Side-chain replacements in a nanobody directed at a bacterial DNA polymerase beta subunit

The target is a bacterial DNA polymerase beta subunit, possibly a single domain of it.

Target sequence: MGTYKEVAIEMTTLSTNTISTASPLDIQRIVEICRHYGVAMVGLFGSQARGTANAQSDIDLLVRFAAPTSLLKAIALEQELETALGRHVDLLTEAALNPYLRANIISDLRVLYEAI

Starting nanobody, numbered sequentially along the chain: EVQLVESGGGVVQPGGSLRLSCVASRIGYRLDNVAWYRQTPGNQRDWLATIFRSLPDAYADSVKGRFTVSRDNAKNTVYLQMNSLRPEDTALYYCRDNNDGYWGQGTLVTVSS

Structure prediction before any mutation:
């Protein structure tokens, strides 16, 4: 344990990092782009959904398309999201989920948008 | 079982404002992820906005800039503030709890001269 100054700096640093990891994720932009690509549901999972994300965390998204969609279109969506958000995006489709991964993702899922 | 209850609907002139409320019937049921929808006769329910406890809000283009979602955690209530209302906003308005899929019965908003 250092002096009071060293402890205060460490606590301030931890608080600043925690506050910095709470920087607003642009949910509006995610929903806008996804709707343009014909997505019927987009949900956030992983560290962003749990509130444990930091400034370097991936953005984990699950999507369901309204119609059958090529892998190329899904990759294009992921790339457009990454460009718009300036962050790495891990885009999963419901069609690509194995049963084990699905159970874990659904438990964390924060639905951002769903067409009824 | 949980029932959501919308309130605050009514008749308002074009350009007017209304604030809708959404509460849960069970005391202590958290309204953590709530979406607002509206439905006109003969159409599907249209998504309007989503609000979270800890994530930023999102809005449909048709209401962005006119409608605002908010929450009061002490009252466990979610709100939809509707400004600059237009006749085409006339609809039955619903809240939905996205975590468990619960709906309310809806509250009617009529915008007319």
């Amino acid at each position: 344990m250092g002096t009071y100054k060293e402890v205060a700096i460490e606590m301030t640093t931890l608080s600043t990092n925690t506050i910095s990891t709470a920087s607003p994720l642009d949910i509006q932009r995610i929903v806008e782009i996804c709707r343009h690509y014909g997505v019927a549901m987009v949900g956030l999972f992983g560290s962003q959904a749990r509130g444990t994300a930091n400034a370097q965390s991936d953005i984990d998204l699950l999507v369901r398309f309204a119609a059958p969609t090529s892998l190329l279109k899904a990759i294009a969506l992921e790339q457009e999201l990454e460009t718009a958000l300036g962050r790495h995006v891990d885009l999963l489709t419901e069609a690509a989920l194995n049963p084990y991964l699905r159970a874990n993702i659904i438990s964390d899922l924060r639905v951002l948008y769903e067409a009824i | 079982e949980v029932q959501l209850v919308e309130s605050g609907g009514g008749v308002v002139q074009p350009g007017g404002s209304l604030r809708l409320s959404c509460v849960a019937s069970r005391i202590g049921y958290r309204l953590d992820n709530v979406a607002w929808y509206r439905q006109t006769p003969g159409n599907q329910r249209d998504w309007l906005a989503t609000i979270f406890r800890s994530l930023p809000d999102a809005y449909a283009d048709s209401v962005k800039g006119r409608f605002t979602v908010s929450r009061d955690n002490a009252k466990n209530t979610v709100y939809l503030q509707m400004n600059s209302l237009r006749p085409e906003d006339t609809a039955l308005y619903y809240c939905r709890d996205n975590n468990d899929g619960y709906w309310g019965q809806g509250t009617l908003v009529t915008v007319s001269s």

All structures and effects on binding described here, however plausible, are computed rather than measured.

1. The first design makes the replacement D32G in CDR1, where the nanobody's Asp32 only grazes the target's Arg110. It scores far below the starting sequence, which remains the parent sequence. No binding mode can be assigned with confidence. So slight a contact hardly explains the loss, and glycine may instead leave the loop too flexible.

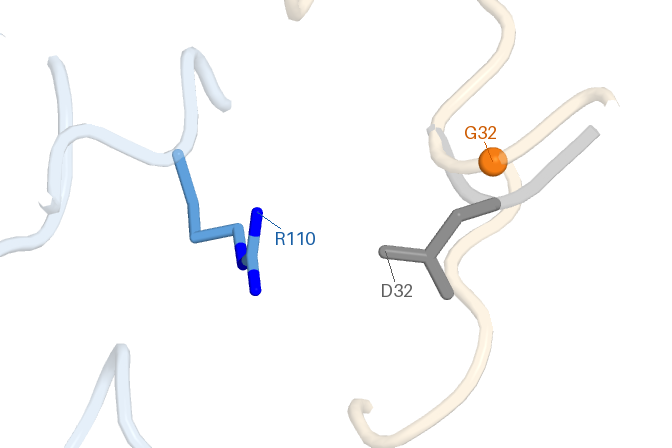
D32G near the target's Arg110, with the old side chain in gray, the new one in orange and the target in blue. These views use one predicted model apiece and draw its polar contacts as dashes; the text goes by what most predictions agree on, which may be fewer bonds.

2. In CDR2, D57S replaces an aspartate that lightly brushes Ile27 and Gln28 on a target helix. The modelled interface improves, and this design becomes the parent sequence. Ser57 keeps only a faint contact with Gln28, so no new interaction accounts for the gain. A small, uncharged polar group may simply suit this edge of the interface better than a carboxylate.

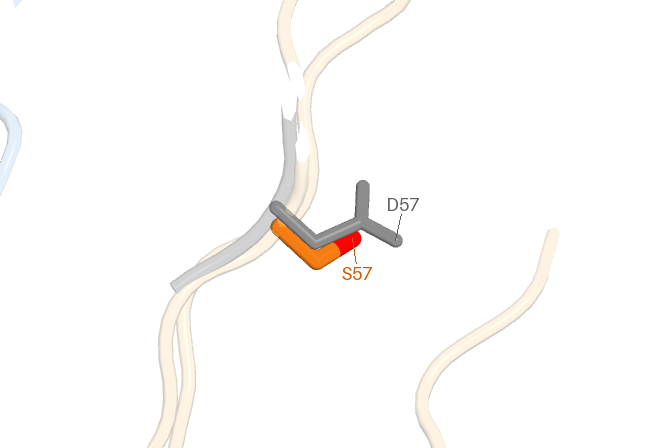
The D57S site, with no target residue near enough to be drawn.

3. S57H then exchanges that serine, and its marginal contact with the target's Gln28, for histidine. The design ranks far worse, and Ser57 stays. The nanobody can no longer be placed reliably on the target, perhaps because the imidazole ring is too bulky for this part of the loop.

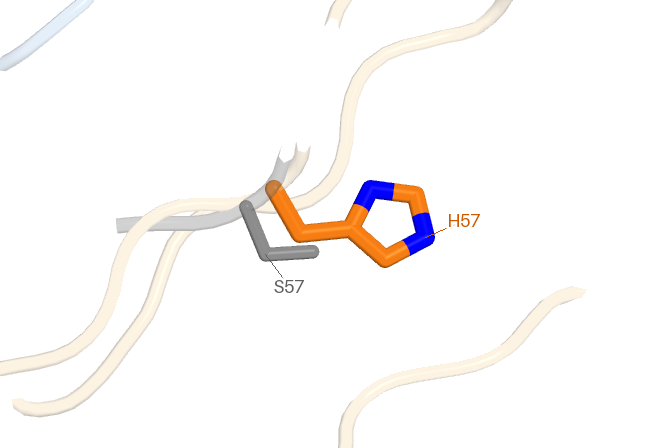
The S57H site, with no target residue within drawing range.

4. Arg96 in CDR3 forms a salt bridge with the target's Glu114, and R96F puts an aromatic ring in its place. This is predicted to weaken binding greatly and is not kept. No dependable model of the complex emerges. The replacement changes both charge and shape, and this design alone cannot show which matters.

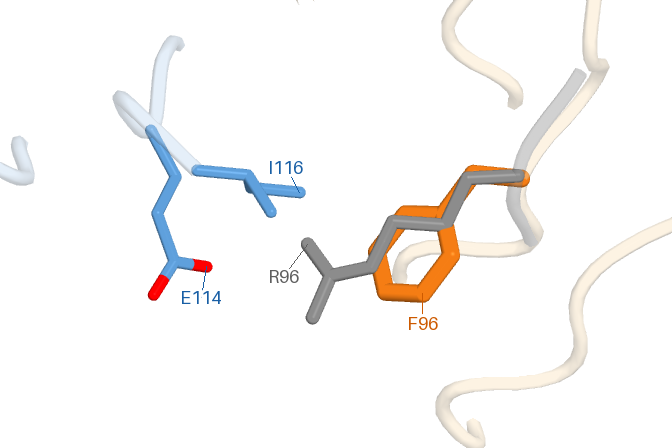
R96F beside the target's Glu114 and Ile116.

5. F52I alters a CDR2 phenylalanine that rests against Val111 and Leu112 on a target strand. The design scores about level with the parent sequence, which is retained. Ile52 lies against the target's Ile106, Leu109 and Val111, with the nanobody bound in a different arrangement. One set of hydrophobic contacts appears to have been traded for another of similar worth.

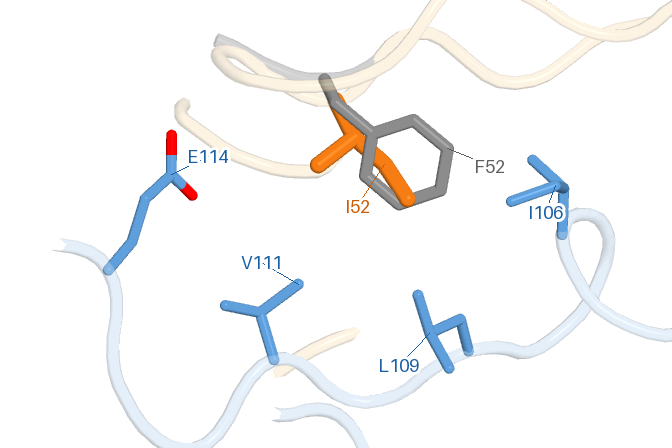
F52I with the target's Ile106, Leu109, Val111 and Glu114, the old nanobody superimposed on the new pose.

6. Asn33 in CDR1 hydrogen-bonds to the backbone of the target's Val111, and N33D gives it a negative charge with little change in size. The design is superior by the score and is carried forward together with D57S. Asp33 forms a salt bridge with the target's Arg110, while the nanobody's Asn98 takes up a hydrogen bond to the Val111 backbone. In CDR2, Phe52 gains packing against the target's Ile27, and Ala58 against its Gln28. The likely benefit is that a charge pair is added while the target backbone still has a partner.

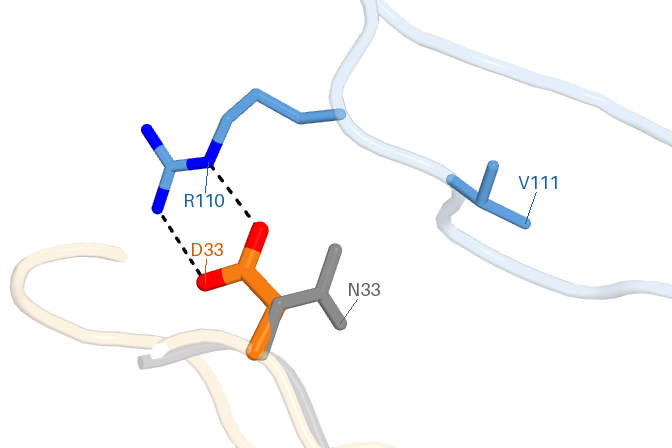
N33D alongside the target's Arg110 and Val111.

7. A58S adds a hydroxyl to a CDR2 alanine nestled against Ile27, Gln28 and Val31 of the target helix. The modelled interface deteriorates sharply, so alanine is retained. The position of the nanobody becomes uncertain. A methyl group probably suits this close, largely nonpolar site, where a hydroxyl would have to shed water without a good hydrogen bond in return.

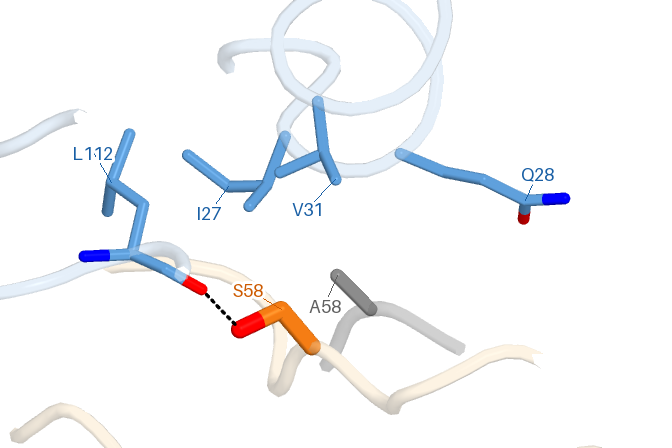
A58S among the target's Ile27, Gln28, Val31 and Leu112.

8. D33R reverses the charge of the CDR1 residue paired with the target's Arg110. The result is far inferior by the score, and Asp33 remains. No convincing bound arrangement is found. Repulsion between the two arginines, perhaps compounded by bulk, would fit the order seen at this position: acidic first, neutral next and basic last.

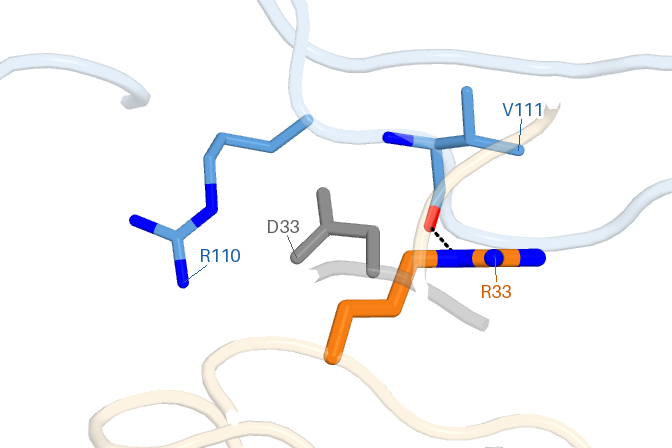
D33R with the target's Arg110 and Val111.

9. The CDR2 residue Arg53 makes only glancing contact with the target's Arg110, and R53Y turns it into tyrosine. The ranking is essentially unchanged, and the replacement is not adopted. The backbone of Tyr53 hydrogen-bonds to Arg110 and the nanobody's Leu55 packs against the same residue, but Asn98 in CDR3 loses both its hydrogen bond and its packing with the target's Val111. These gains and losses plausibly cancel.

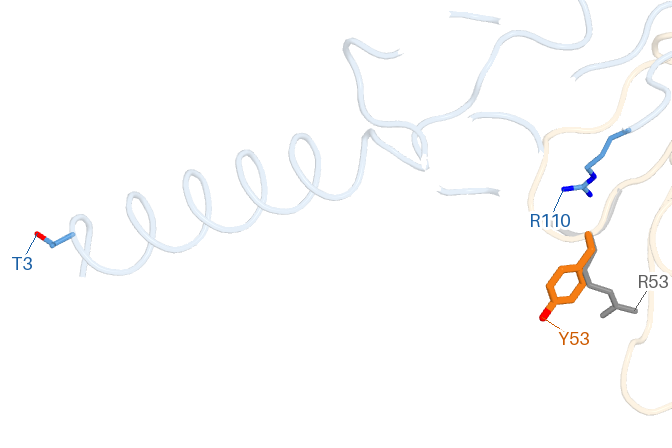
R53Y near the target's Thr3 and Arg110.

10. S57G removes the side chain of the nanobody's Ser57, which just reaches the target's Gln28. This design scores far below the parent sequence and is set aside. Gly57 has no persistent contact, and the nanobody shifts, parting its Leu55 and Pro56 from the target's Ile27 and its Ala58 from Gln28. Since serine also outranks aspartate and histidine, the position seems to favor a small, neutral side chain that still restrains the loop.

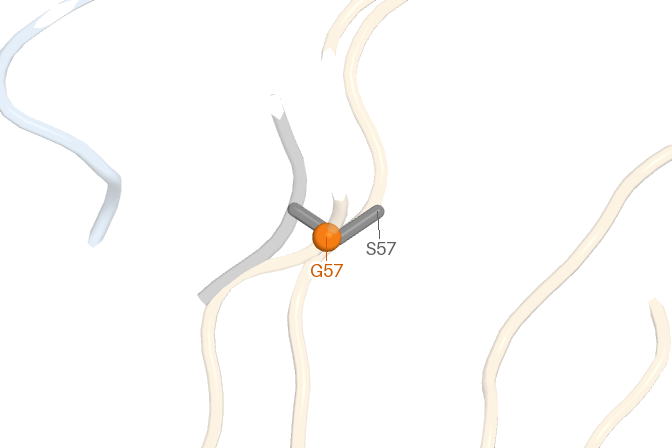
S57G with the old nanobody superimposed on the new pose and no target residue close enough to draw.

11. I51F enlarges a CDR2 residue that has no lasting contact with the target. Predicted binding is much the same, and the parent sequence stands. Phe51 likewise makes no stable contact, while the nanobody's Leu55 gains packing with the target's Arg110 and its Pro56 loses packing with the target's Ile27. The ring is probably tolerated because it lies outside the binding surface.

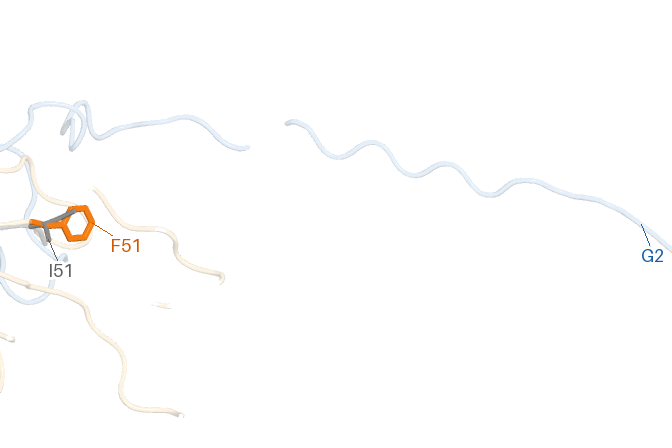
I51F with the target's Gly2.

12. Ser54, also in CDR2, has no consistent partner on the target either, and S54V makes it branched and nonpolar. The design ranks far worse and is discarded. Val54 skims the target's Ala8 and Ala49 in a shifted complex. The nanobody's Leu55 now meets the target's Leu44, but Phe52 and Ala58 in the same loop lose their packing with the target's Ile27 and Gln28, respectively. Valine may disfavor the turn that serine permits, drawing CDR2 away from the helix.

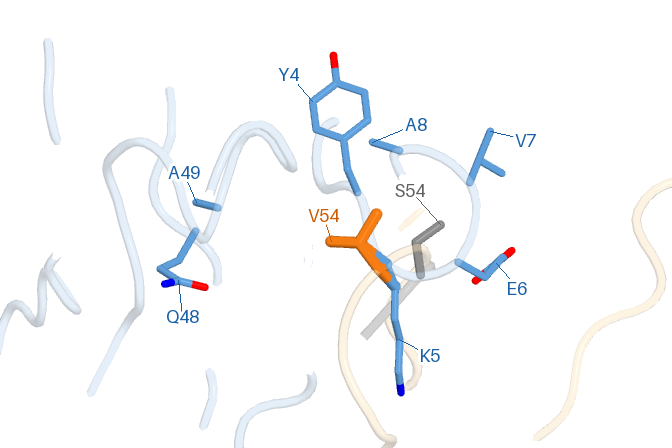
S54V with the target's Tyr4, Lys5, Glu6, Val7, Ala8, Gln48 and Ala49.

13. R96L returns to the CDR3 arginine that pairs with the target's Glu114, this time introducing leucine. The design ranks alongside the parent sequence, which keeps Arg96. Leu96 makes no sustained contact; elsewhere, the nanobody's Leu55 gains packing with the target's Arg110, and its Asn98 loses packing with the target's Val111. The salt bridge thus appears dispensable. The penalty for phenylalanine more likely reflects its large, rigid ring, although that design also lacks Asp33.

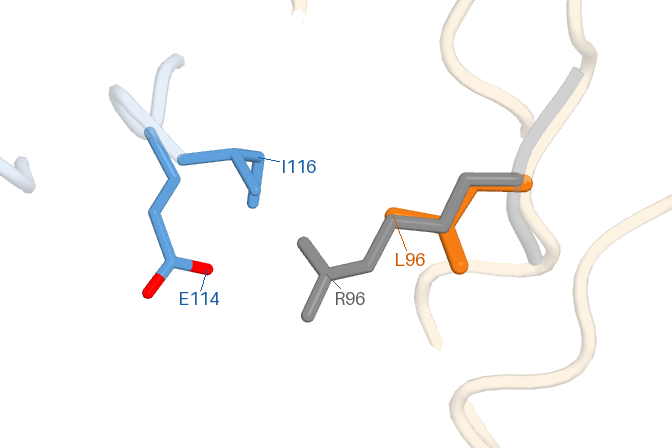
R96L beside the target's Glu114 and Ile116.

14. Leu55 in CDR2 leans on the target's Ile27, and L55S substitutes a short polar side chain. The replacement is predicted to weaken binding markedly, and leucine stays. Ser55 makes only faint contact with the target's Ile27 and Arg110. As the nanobody shifts, its Pro56 and Lys64 lose their packing with the target's Ile27 and Gln28, respectively. The hydrophobic bulk of leucine probably helps to seat the loop.

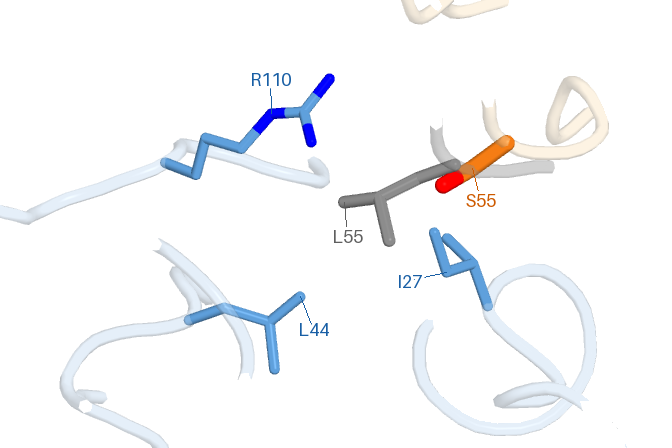
L55S with the target's Ile27, Leu44 and Arg110.

15. Y59N shortens a CDR2 tyrosine whose backbone hydrogen-bonds to the target's Gln28. The design scores below the parent sequence and is not carried forward. Asn59 makes the same backbone bond, so the contacts do not explain the decline. The aromatic ring may support the nanobody's own local structure.

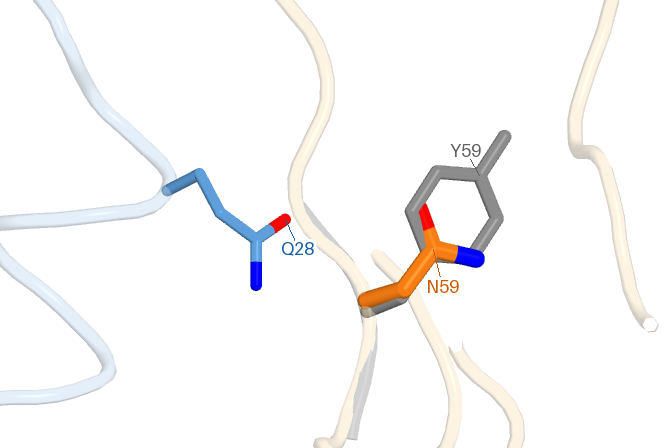
Y59N next to the target's Gln28.

16. F52L places leucine at the CDR2 position where phenylalanine now contacts the target's Ile27, Val111 and Leu112. The modelled interface improves greatly, making this design the parent sequence. Leu52 packs against Ile27 and Leu112, and the nanobody's Thr50 gains packing with Leu112, although its Leu55 and Lys64 lose theirs with the target's Ile27 and Gln28. Leucine may fit between helix and strand more snugly than a flat ring. Isoleucine, tried before Asp33 is in place, brings no such gain, which suggests that shape matters as well as size.

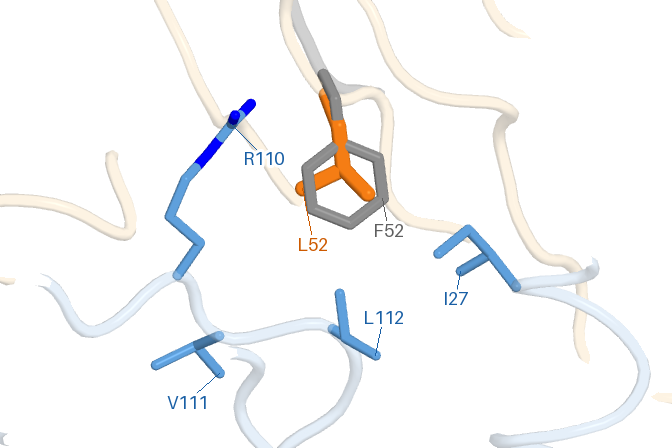
F52L among the target's Ile27, Arg110, Val111 and Leu112.

17. A58S is now made in the Leu52 background, where the nanobody's Ala58 still sits against the target's Ile27, Gln28 and Val31. The design is far inferior by the score, and alanine is kept. The complex shifts, with Ser58 packing only against Gln28. Losing both nonpolar partners supports the inference that a hydroxyl is poorly suited to this face of the helix.

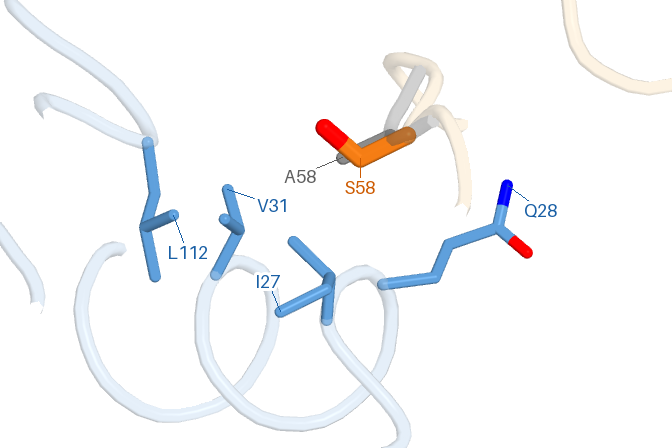
A58S with the target's Ile27, Gln28, Val31 and Leu112.

The best design overall carries N33D/F52L/D57S and ranks far better than the starting nanobody, with a confidently predicted interface.

Final sequence: EVQLVESGGGVVQPGGSLRLSCVASRIGYRLDDVAWYRQTPGNQRDWLATILRSLPSAYADSVKGRFTVSRDNAKNTVYLQMNSLRPEDTALYYCRDNNDGYWGQGTLVTVSS

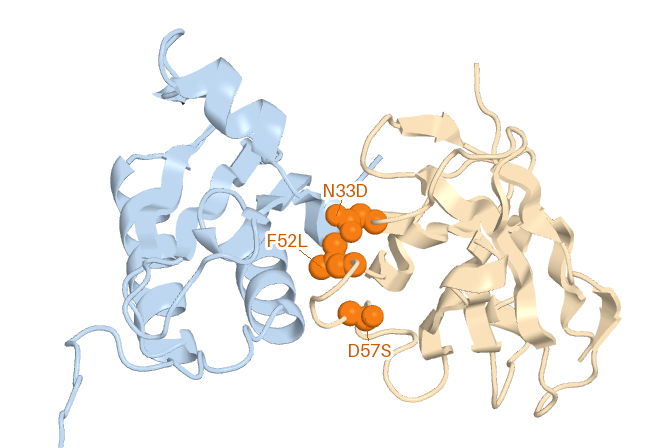
The whole final complex, with the target in pale blue, the nanobody in pale orange and the side chains that differ from the start as orange spheres.

The predictions favor a binder that covers the target's nonpolar patch of Ile27, Val31 and Leu112 with closely fitting side chains: leucine at 52 and alanine at 58, accompanied by Thr50 and Pro56. Beside this patch, they favor aspartate at 33, opposite the target's Arg110. The nanobody's Tyr37, Thr50 and Asn98 hydrogen-bond to the backbone of the target strand at Glu114, Leu112 and Val111, respectively. In the framework, Trp47 covers the target's Val31, Arg35 and Tyr113, Trp103 meets its Ile116, and Lys64 pairs with its Glu32. These backbone-binding and framework positions are not varied, so their importance is inferred from the model alone.

The predictions also favor keeping serine at 54 and 57, leucine at 55 and tyrosine at 59, probably to preserve the shape of CDR2, whereas positions 51, 53 and 96 allow some latitude. They disfavor a positive charge at 33, a hydroxyl at 58, glycine at 32 or 57, valine at 54, histidine at 57 and phenylalanine at 96.